This site on the periplasmic divalent cation tolerance protein from Rickettsia poses a problem of polar chemistry. Its helices, strands and loops present carboxylates, amides and backbone groups, with hydrophobic side chains scattered among them. An antibody Fv that covers such a surface has to make up for the hydrogen bonds to water that it displaces.

Target sequence: MKHSDTKNNLQEINESVSRSAVHTKIHEHPKIYKDNIENFLSSSSIKDYCLILTTTNDLQIAEKIASILLELNFAACIQMDNIKSYYRWNNKIIEDNEYRLIIKTKSYNYNAIEHKILEMHNYALPQIIKINIDYGYQQYLKWIDQNSK

Starting Fv: VH: DVQLQESGPSLVKPSQTLSLTCSVTGDSFSSNEWSWIRKFPGNRLEYMGYVDHKGDTYYNPSLKSRISITRDTSKNQYYLDLNSVTTEDTATYYCANLNIGYWGQGTLVTVSA VL: DIVLTQSPATLSVTPGNSVSLSCRASQSVDVLLHWYQQKSHESPRLLIKAAKVRMSGIPSRFSGSGSGTDFTLSINSVETEDFGMYFCQQLAQEPSTFGGGTKLEIK

Structure prediction before any mutation:
Amino acid sequence: MKHSDTKNNLQEINESVSRSAVHTKIHEHPKIYKDNIENFLSSSSIKDYCLILTTTNDLQIAEKIASILLELNFAACIQMDNIKSYYRWNNKIIEDNEYRLIIKTKSYNYNAIEHKILEMHNYALPQIIKINIDYGYQQYLKWIDQNSK
Amino acid sequence: DVQLQESGPSLVKPSQTLSLTCSVTGDSFSSNEWSWIRKFPGNRLEYMGYVDHKGDTYYNPSLKSRISITRDTSKNQYYLDLNSVTTEDTATYYCANLNIGYWGQGTLVTVSA
Amino acid sequence: DIVLTQSPATLSVTPGNSVSLSCRASQSVDVLLHWYQQKSHESPRLLIKAAKVRMSGIPSRFSGSGSGTDFTLSINSVETEDFGMYFCQQLAQEPSTFGGGTKLEIK
Repeated sequence: MKHSDTKNNLQEINESVSRSAVHTKIHEHPKIYKDNIENFLSSSSIKDYCLILTTTNDLQIAEKIASILLELNFAACIQMDNIKSYYRWNNKIIEDNEYRLIIKTKSYNYNAIEHKILEMHNYALPQIIKINIDYGYQQYLKWIDQNSK
Repeated sequence: DVQLQESGPSLVKPSQTLSLTCSVTGDSFSSNEWSWIRKFPGNRLEYMGYVDHKGDTYYNPSLKSRISITRDTSKNQYYLDLNSVTTEDTATYYCANLNIGYWGQGTLVTVSA
Repeated sequence: DIVLTQSPATLSVTPGNSVSLSCRASQSVDVLLHWYQQKSHESPRLLIKAAKVRMSGIPSRFSGSGSGTDFTLSINSVETEDFGMYFCQQLAQEPSTFGGGTKLEIK
């Protein structure tokens, strides 16, 4: 602690934010955020960043979605994994192999990304969901901001 | 890009089986649902059914006892068989991937004695 | 089966004017509705999927709107290349079904 007396008033904020040597991290306790924490966090708002998830059974479509979103600067990073999915279809439990995209971006880009995924996707009703990033390594979040629209 | 092309006879006699082939070229062939659609004289479109990458099928109930859709992944082809045809089966037949929006050029099949 | 009713059956328009084409479903299809253009001797061309998502390569003068049972395809400043048949298709319930079409013709 760099002897910030303002920071001492925040000691009930969270016990998991112990001392990022790189920069401060904030516990997810909402009441502690209000006056003293909120000003500190304003430049990197907790809800400015998200993961967007989508899946397809077609590798080439998954690769095309990833490529297009990166070319348009809608996303900073897109990760792909091979997953097994279980779902109900025609009164049966179906097991299928799919490719999942994990799209790291600013929350502002969600609607543009959704539109592009819908344009390219081979499913009539594809999964497209947004997961907010509550907090993270500050320099990585800054990198997302610098490498996406 | 994906391209689809229908092939088969343009004339079939009543009570015979109408058999068509859809040849698929391009990138993402094996993971798609492959559909057959037909367009009757008078511009009425009818969805016939599909086969998917696992070989699972769906058939329109109006055709279920007469229709078979199969595939050969080694040839990048899928097939329509429609049994016991009548003059009411005269139509332009299309193969398609509906959610990506790829359609074949269509082939007119006339059922006539 | 879900019935799709398209209106008007024929729409005459002078190039440069704007038009709206209607597709009404007999029950909700949510947003699972596609719009196609079909010109003479051509296969259908997907213009809009999922009610409002314009496909790549489709001019921006085309737009789609609606959800549930009432859907609209709008064409701003119709061009001569736009004349032909327009169909809607629902993908919410098997079997998928098509509307009867709207013919867009020169006035």

Structures and outcomes alike were computed rather than measured, with each change in binding reflecting a prediction of that variant's interface. The prefixes H: and L: mark the binder's heavy and light chains, and unprefixed residues belong to the target. Numbering is sequential along each chain.

## Step 1: CDR-H2 and CDR-L2

H:Y50N + H:H53R + L:S56G was predicted to weaken binding, so the starting design remained the running best. H:His53 had hydrogen-bonded to Asn57 and Asp96, the backbone of L:Ser56 had bonded to Glu119, and H:Tyr50 had grazed Trp89. The variant could not be placed reliably. Arginine may have been too long for the histidine's niche, or glycine may have loosened its loop, but the swaps were not separated.

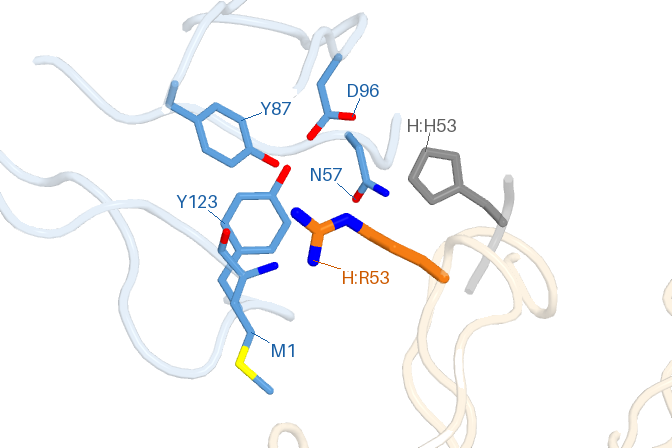
H:H53R, with the old side chain gray, the new one orange, and target residues including Asn57 and Asp96 blue. Throughout, dashed lines are the polar contacts of just the one model drawn; the text follows the consensus of the predictions, so the two can differ.

## Step 2: Two light-chain lysines

With L:K49P + L:K52L, the modelled interface deteriorated sharply, leaving no trustworthy pose. L:Lys52 had only brushed His115, but the framework residue L:Lys49 had hydrogen-bonded to the backbone of Leu118 and His121. An ammonium group suits the exposed carbonyls at a helix end, and proline cannot donate to them, which makes that swap the likelier culprit.

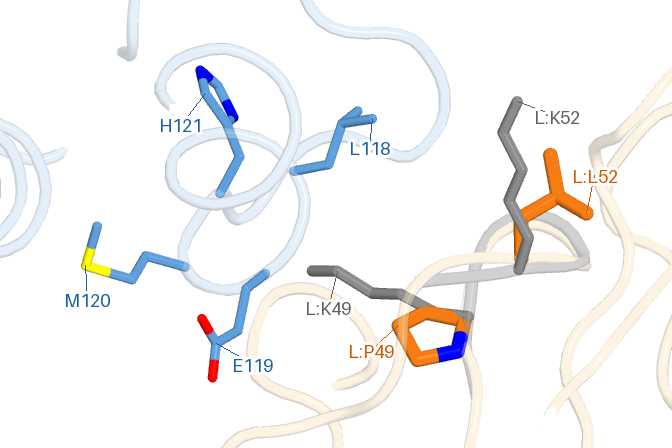
L:K49P + L:K52L laid onto the earlier pose, beside Leu118, Glu119 and His121.

## Step 3: Aliphatic isomers in CDR-H3

H:L98I + H:I100L + L:D30N outperformed the start in silico and became the running best. H:Leu100 lay against Ile61 and Asn122, as the isoleucine had, while the other two positions made no lasting contact before or after. The contacts do not explain the gain, though a subtler fit or less negative charge near an acidic site could have contributed.

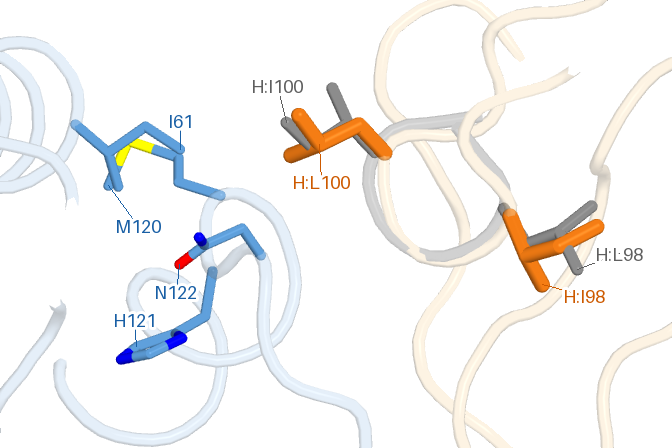
H:I100L + H:L98I, with Ile61, Met120, His121 and Asn122.

## Step 4: The CDR-H1 serines

H:S28K + H:S31H left predicted binding about the same and was not kept. H:Lys28 gave up the serine's hydrogen bond to Asp58. H:His31 rested against Asn57 and Asp58 without the earlier backbone bond to Asn57, and H:His53 lost its bond to Asp96. The larger ring's packing may have offset these losses.

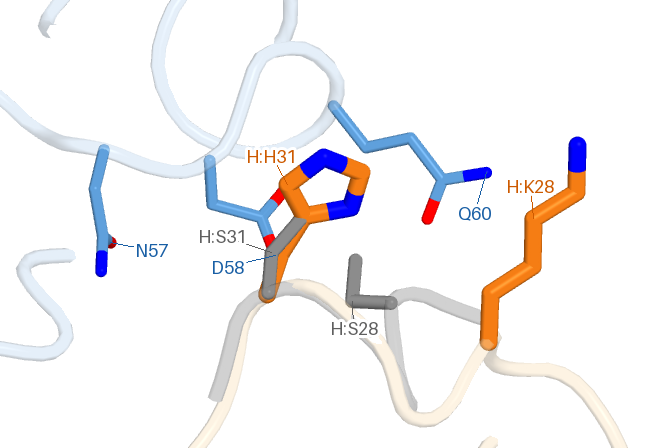
H:S31H + H:S28K near Asn57, Asp58 and Gln60.

## Step 5: An acid and an imidazole

The variant H:S31D + H:N99H was predicted to bind worse than the running best. H:Asp31 lost the backbone bond to Asn57 and only skimmed the surface, plausibly repelled by Asp58. H:His99 still met Asn122 and Ala124, but lacked the asparagine's contact with Tyr123 and its bond to the Asn122 backbone. Either swap could have been responsible.

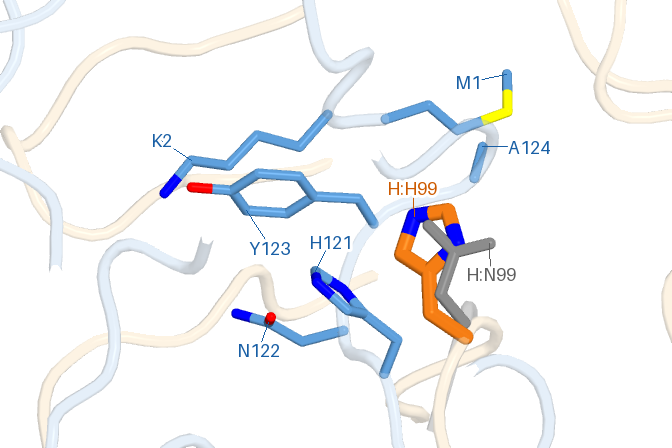
H:N99H with the target loop from His121 to Ala124.

## Step 6: A ring in CDR-H3

H:L100F + L:L32I + L:S56R underperformed badly in silico and gave no dependable pose. Previously, H:Leu100 had nestled against Ile61 and Asn122, L:Leu32 had touched Leu125, and the L:Ser56 backbone had bonded to Glu119. Phenylalanine may have overfilled a space that accepted leucine and isoleucine, although the light-chain swaps are suspects too.

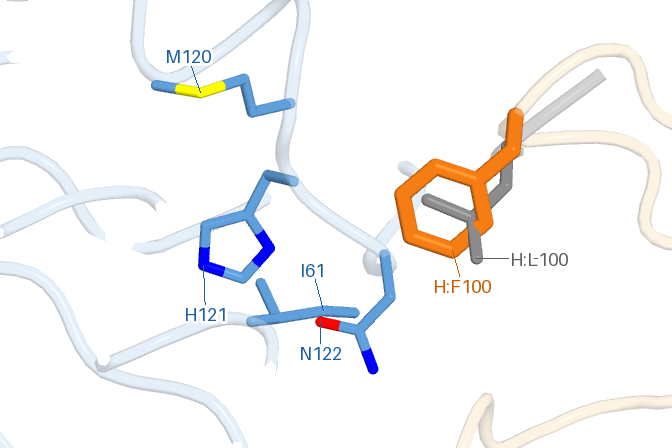
H:L100F alongside Ile61, Met120, His121 and Asn122.

## Step 7: CDR-H1 and the light framework

H:S31D + L:K49Y was predicted to weaken binding greatly, and the binder's placement became uncertain. In the running best, H:Ser31 had engaged Asn57 and Asp58, while L:Lys49 had bonded to the backbone of Leu118, Glu119 and His121. A tyrosine hydroxyl could hardly reproduce that arrangement. The aspartate had also appeared in the milder setback of step 5, so I suspect the loss of lysine added to the damage.

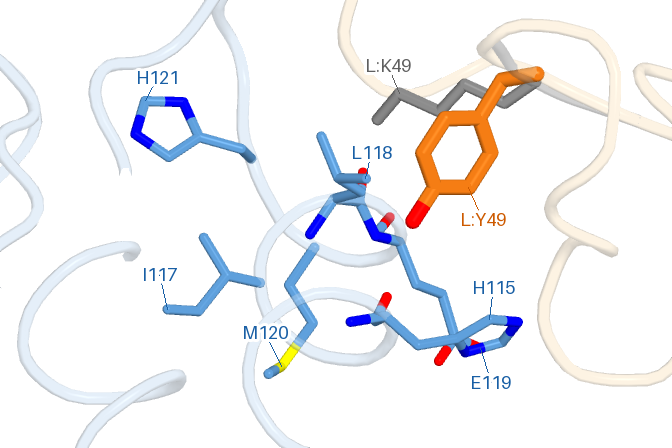
L:K49Y superimposed on the earlier pose, near Leu118, Glu119 and His121.

## Step 8: Nonpolar replacements

The modelled interface deteriorated with H:S31P + H:N99I. H:Pro31 sat against Asn57 and Asp58, and H:Ile99 covered Asn122, Tyr123 and Ala124, but neither retained its predecessor's hydrogen bond. Bonds also disappeared from H:Asn32 to Asp58, H:His53 to Asp96 and H:Lys54 to the Glu95 backbone. Packing alone apparently could not compensate on so polar a surface.

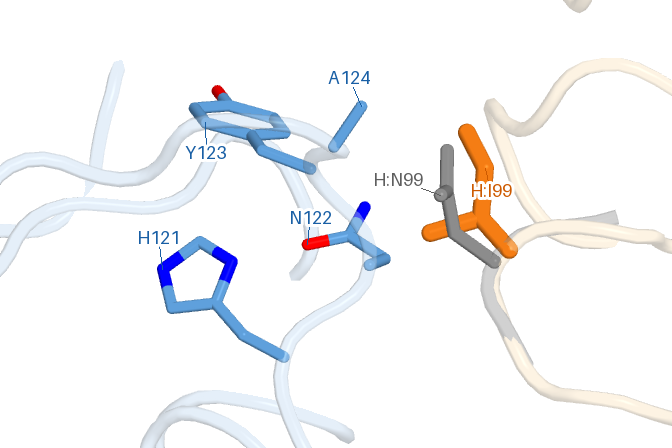
H:N99I beside Asn122, Tyr123 and Ala124.

## Step 9: Position 53 in each chain

H:H53S + L:V53R was predicted to bind far worse, with no credible pose to inspect. H:His53 had bridged Asn57 and Asp96, a span probably beyond serine. L:Val53 had lain along His115, Leu118 and Glu119, where arginine might crowd the helix despite the nearby negative charge. The two effects could not be disentangled.

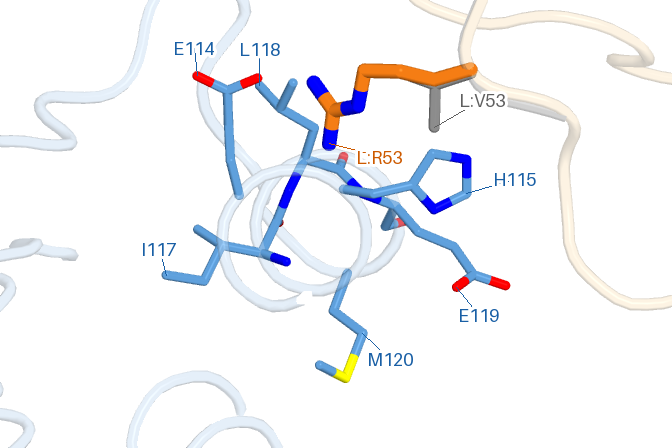
L:V53R laid onto the earlier pose, with His115, Leu118 and Glu119.

## Step 10: CDR-H1 and CDR-L3

H:N32Q + L:E94L was predicted to strengthen binding, and both swaps entered the running best. H:Gln32 kept the hydrogen bond to Asp58 and now leaned on Asn122 instead of bonding to it. L:Leu94 traded a bond to Asn90 for a glancing contact with Trp89, and H:Asn99 lost its bond to the Asn122 backbone. Since hydrogen bonds were lost, better packing or removal of a negative charge seems the likelier explanation.

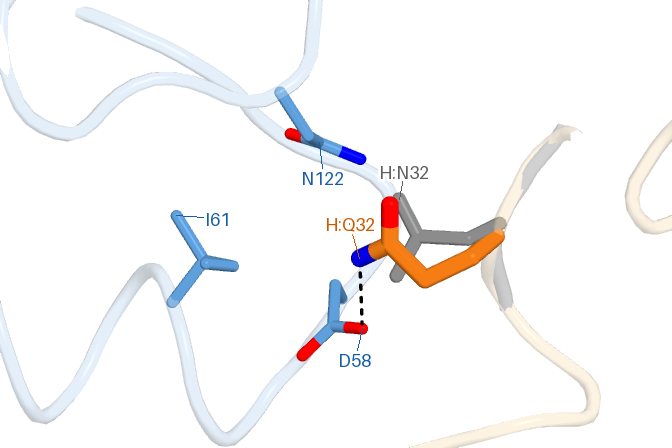
H:N32Q with Asp58, Ile61 and Asn122, the old binder laid onto the new pose.

## Step 11: Opposite charges

H:Y50D + L:S96R performed about level with the running best in silico and was set aside. Neither new side chain engaged the target steadily, and the tyrosine's faint contact with Trp89 vanished. The pose shifted, with H:Asn99 leaving Ala124 and bonding to the backbone of His121 and Tyr123. Those added bonds brought no evident net benefit.

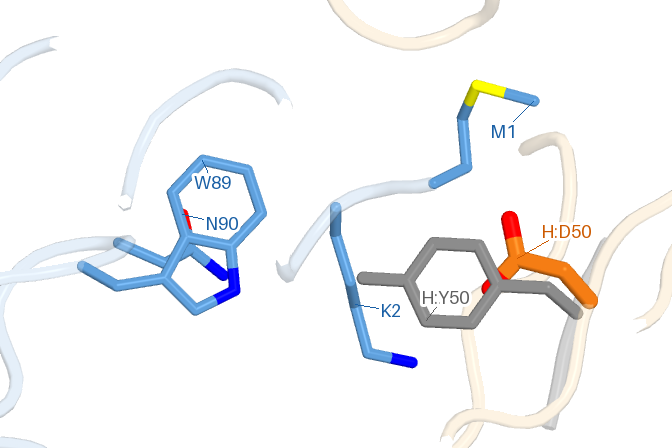
H:Y50D with Met1, Lys2, Trp89 and Asn90.

## Step 12: Longer side chains in the third loops

H:N99Q + L:L91R underperformed the running best in silico. In a shifted pose, H:Gln99 touched Asn122 and Tyr123 and bonded to the latter's backbone, but lost Ala124, which L:Arg91 merely grazed. H:His53 also stopped packing against Asp96. The extra length of either side chain may have nudged the binder out of register.

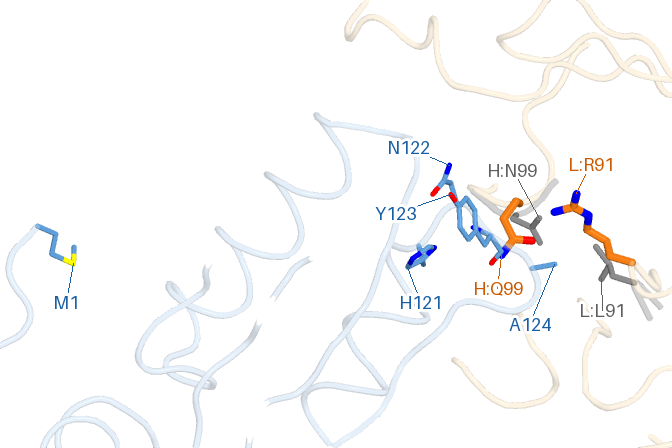
H:N99Q + L:L91R near Met1, Asn122, Tyr123 and Ala124.

## Step 13: Hydrophobic residues in CDR-L3

With L:L91V + L:L94F, the modelled interface improved, giving a new running best. L:Val91 packed against Met1, whereas leucine had found no steady partner, and L:Phe94 made no lasting contact. As the pose shifted, H:Lys54 gained a salt bridge to Asp96, H:Tyr58 settled against Trp89, and H:Asn99 recovered its bond to the Asn122 backbone. Packing was lost between H:His53 and Asp96 and between L:Lys49 and Glu119. The benefit may therefore have come largely from reseating the Fv.

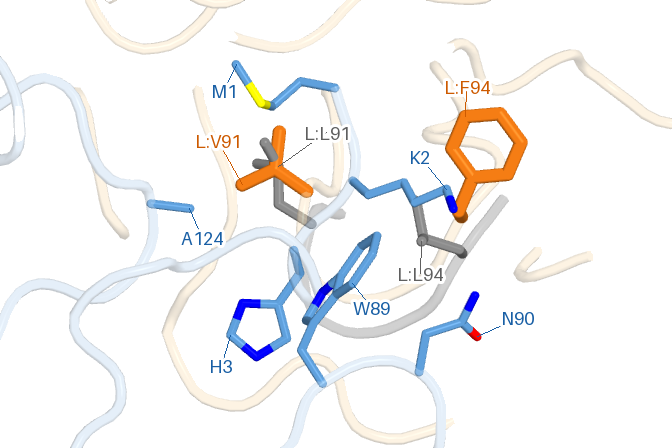
L:L91V + L:L94F with target residues including Met1, Trp89 and Ala124.

## Step 14: A lysine in each second loop

Predicted binding was essentially unchanged by H:K54R + L:K52Y, which was not carried forward. H:Arg54 preserved the salt bridge with Asp96 but lost the bond to the Glu95 backbone. L:Tyr52 hydrogen-bonded to Glu114, where lysine had only brushed His115. These changes may have cancelled, or both may have mattered little.

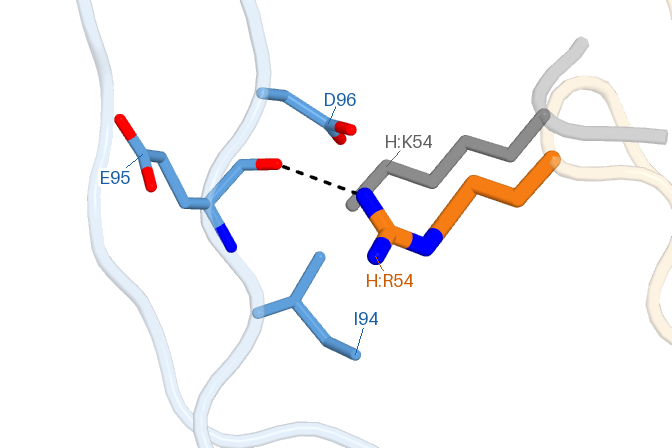
H:K54R beside Ile94, Glu95 and Asp96.

## Step 15: Arginine with a different partner

H:K54R + L:A92G roughly matched the running best in silico and did not replace it. Arginine again paired with Asp96 without bonding to Glu95, this time also resting on Ile94. Neither L:Ala92 nor its replacement held a target contact. Together with step 14, this suggests that either basic residue can serve opposite Asp96.

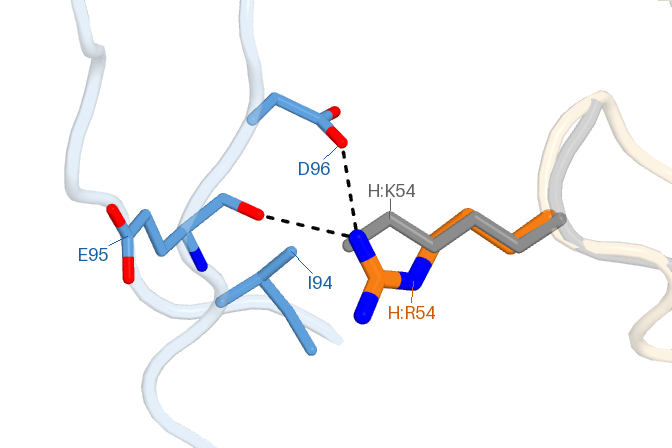
H:K54R with the target strand from Ile94 to Asp96.

## Step 16: Polar swaps in the light chain

The modelled interface deteriorated severely with L:L32N + L:M55R. L:Asn32 skimmed Ala124 much as leucine had. L:Met55 had packed against Glu119, but arginine scarcely reached it, despite the complementary charge. L:Lys49 and L:Ser56 both lost their bonds to Glu119, and new heavy-chain contacts with Asn122 and Asp96 did not compensate. Disruption around Glu119 seems the likeliest cause, though neither swap was tested alone.

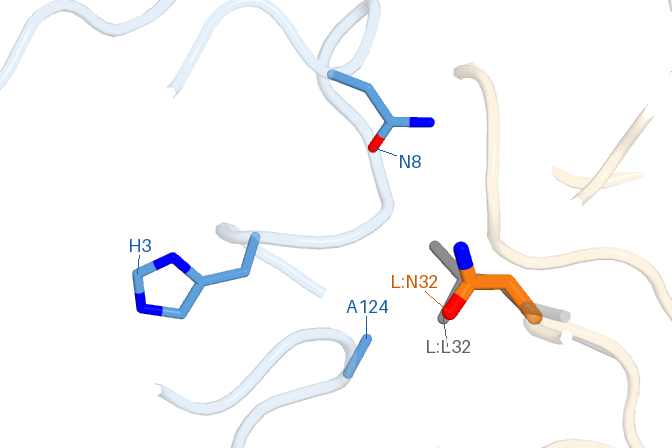
L:L32N with His3, Asn8 and Ala124.

## Step 17: Small residues in CDR-L1 and CDR-L3

L:V31T + L:A92G was predicted to bind about as well as the running best, which stayed in place. Neither position had a stable target contact before or after. The pose moved and H:Ser31 gained packing against Asn57, without an appreciable net effect.

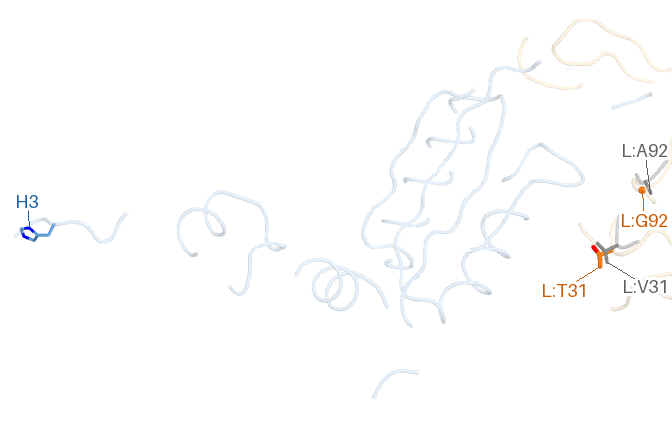
L:A92G + L:V31T with the target's His3.

## What the target wants

The best design came from step 13 and was predicted to bind far better than the start, with a confidently modelled interface. It carried H:N32Q + H:L98I + H:I100L + L:D30N + L:L91V + L:E94F. These swaps arrived in groups, so none can claim individual credit.

Final Fv: VH: DVQLQESGPSLVKPSQTLSLTCSVTGDSFSSQEWSWIRKFPGNRLEYMGYVDHKGDTYYNPSLKSRISITRDTSKNQYYLDLNSVTTEDTATYYCANINLGYWGQGTLVTVSA VL: DIVLTQSPATLSVTPGNSVSLSCRASQSVNVLLHWYQQKSHESPRLLIKAAKVRMSGIPSRFSGSGSGTDFTLSINSVETEDFGMYFCQQVAQFPSTFGGGTKLEIK

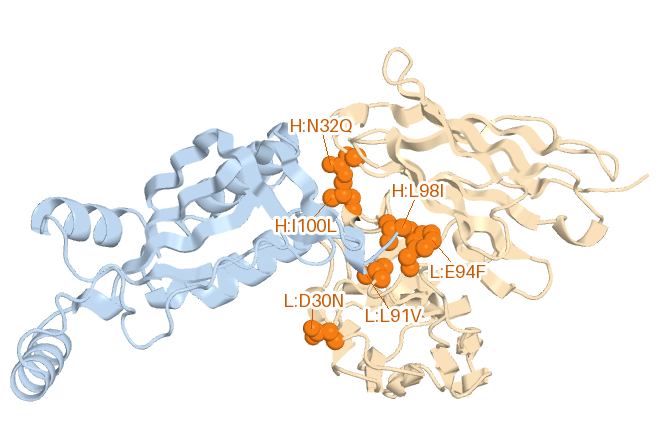
The final complex, with the target pale blue, the binder pale orange and side chains that differ from the start as orange spheres.

At the helix ending near Glu119, the predictions favor a lysine donating to backbone carbonyls, L:Lys49, supported by nonpolar packing from L:Val53 and L:Met55 and by the L:Ser56 backbone. Every variant that altered one of these fared worse, though always with other swaps present.

Across Asn57, Asp58, Gln60 and Asp96, they favor hydrogen-bonding partners in H:Ser28, H:Ser31, H:Gln32 and H:His53, with H:Lys54 or an arginine supplying positive charge. The serines could be exchanged together without clear cost. From Asn122 to Ala124 they favor the compact amide of H:Asn99, with the aliphatic H:Leu100 beside Ile61. H:Tyr58 against Trp89 and packing around Met1, including L:Val91 and H:Ile98, completed the modelled interface, although contacts with a chain terminus deserve caution.

The predictions argue against an acid facing Asp58, larger replacements for H:Asn99, an aromatic ring in place of H:Leu100, and arginine in place of the nonpolar residues along the helix. Overall, they favor preserving the polar anchors while adjusting shape and trimming negative charge around them.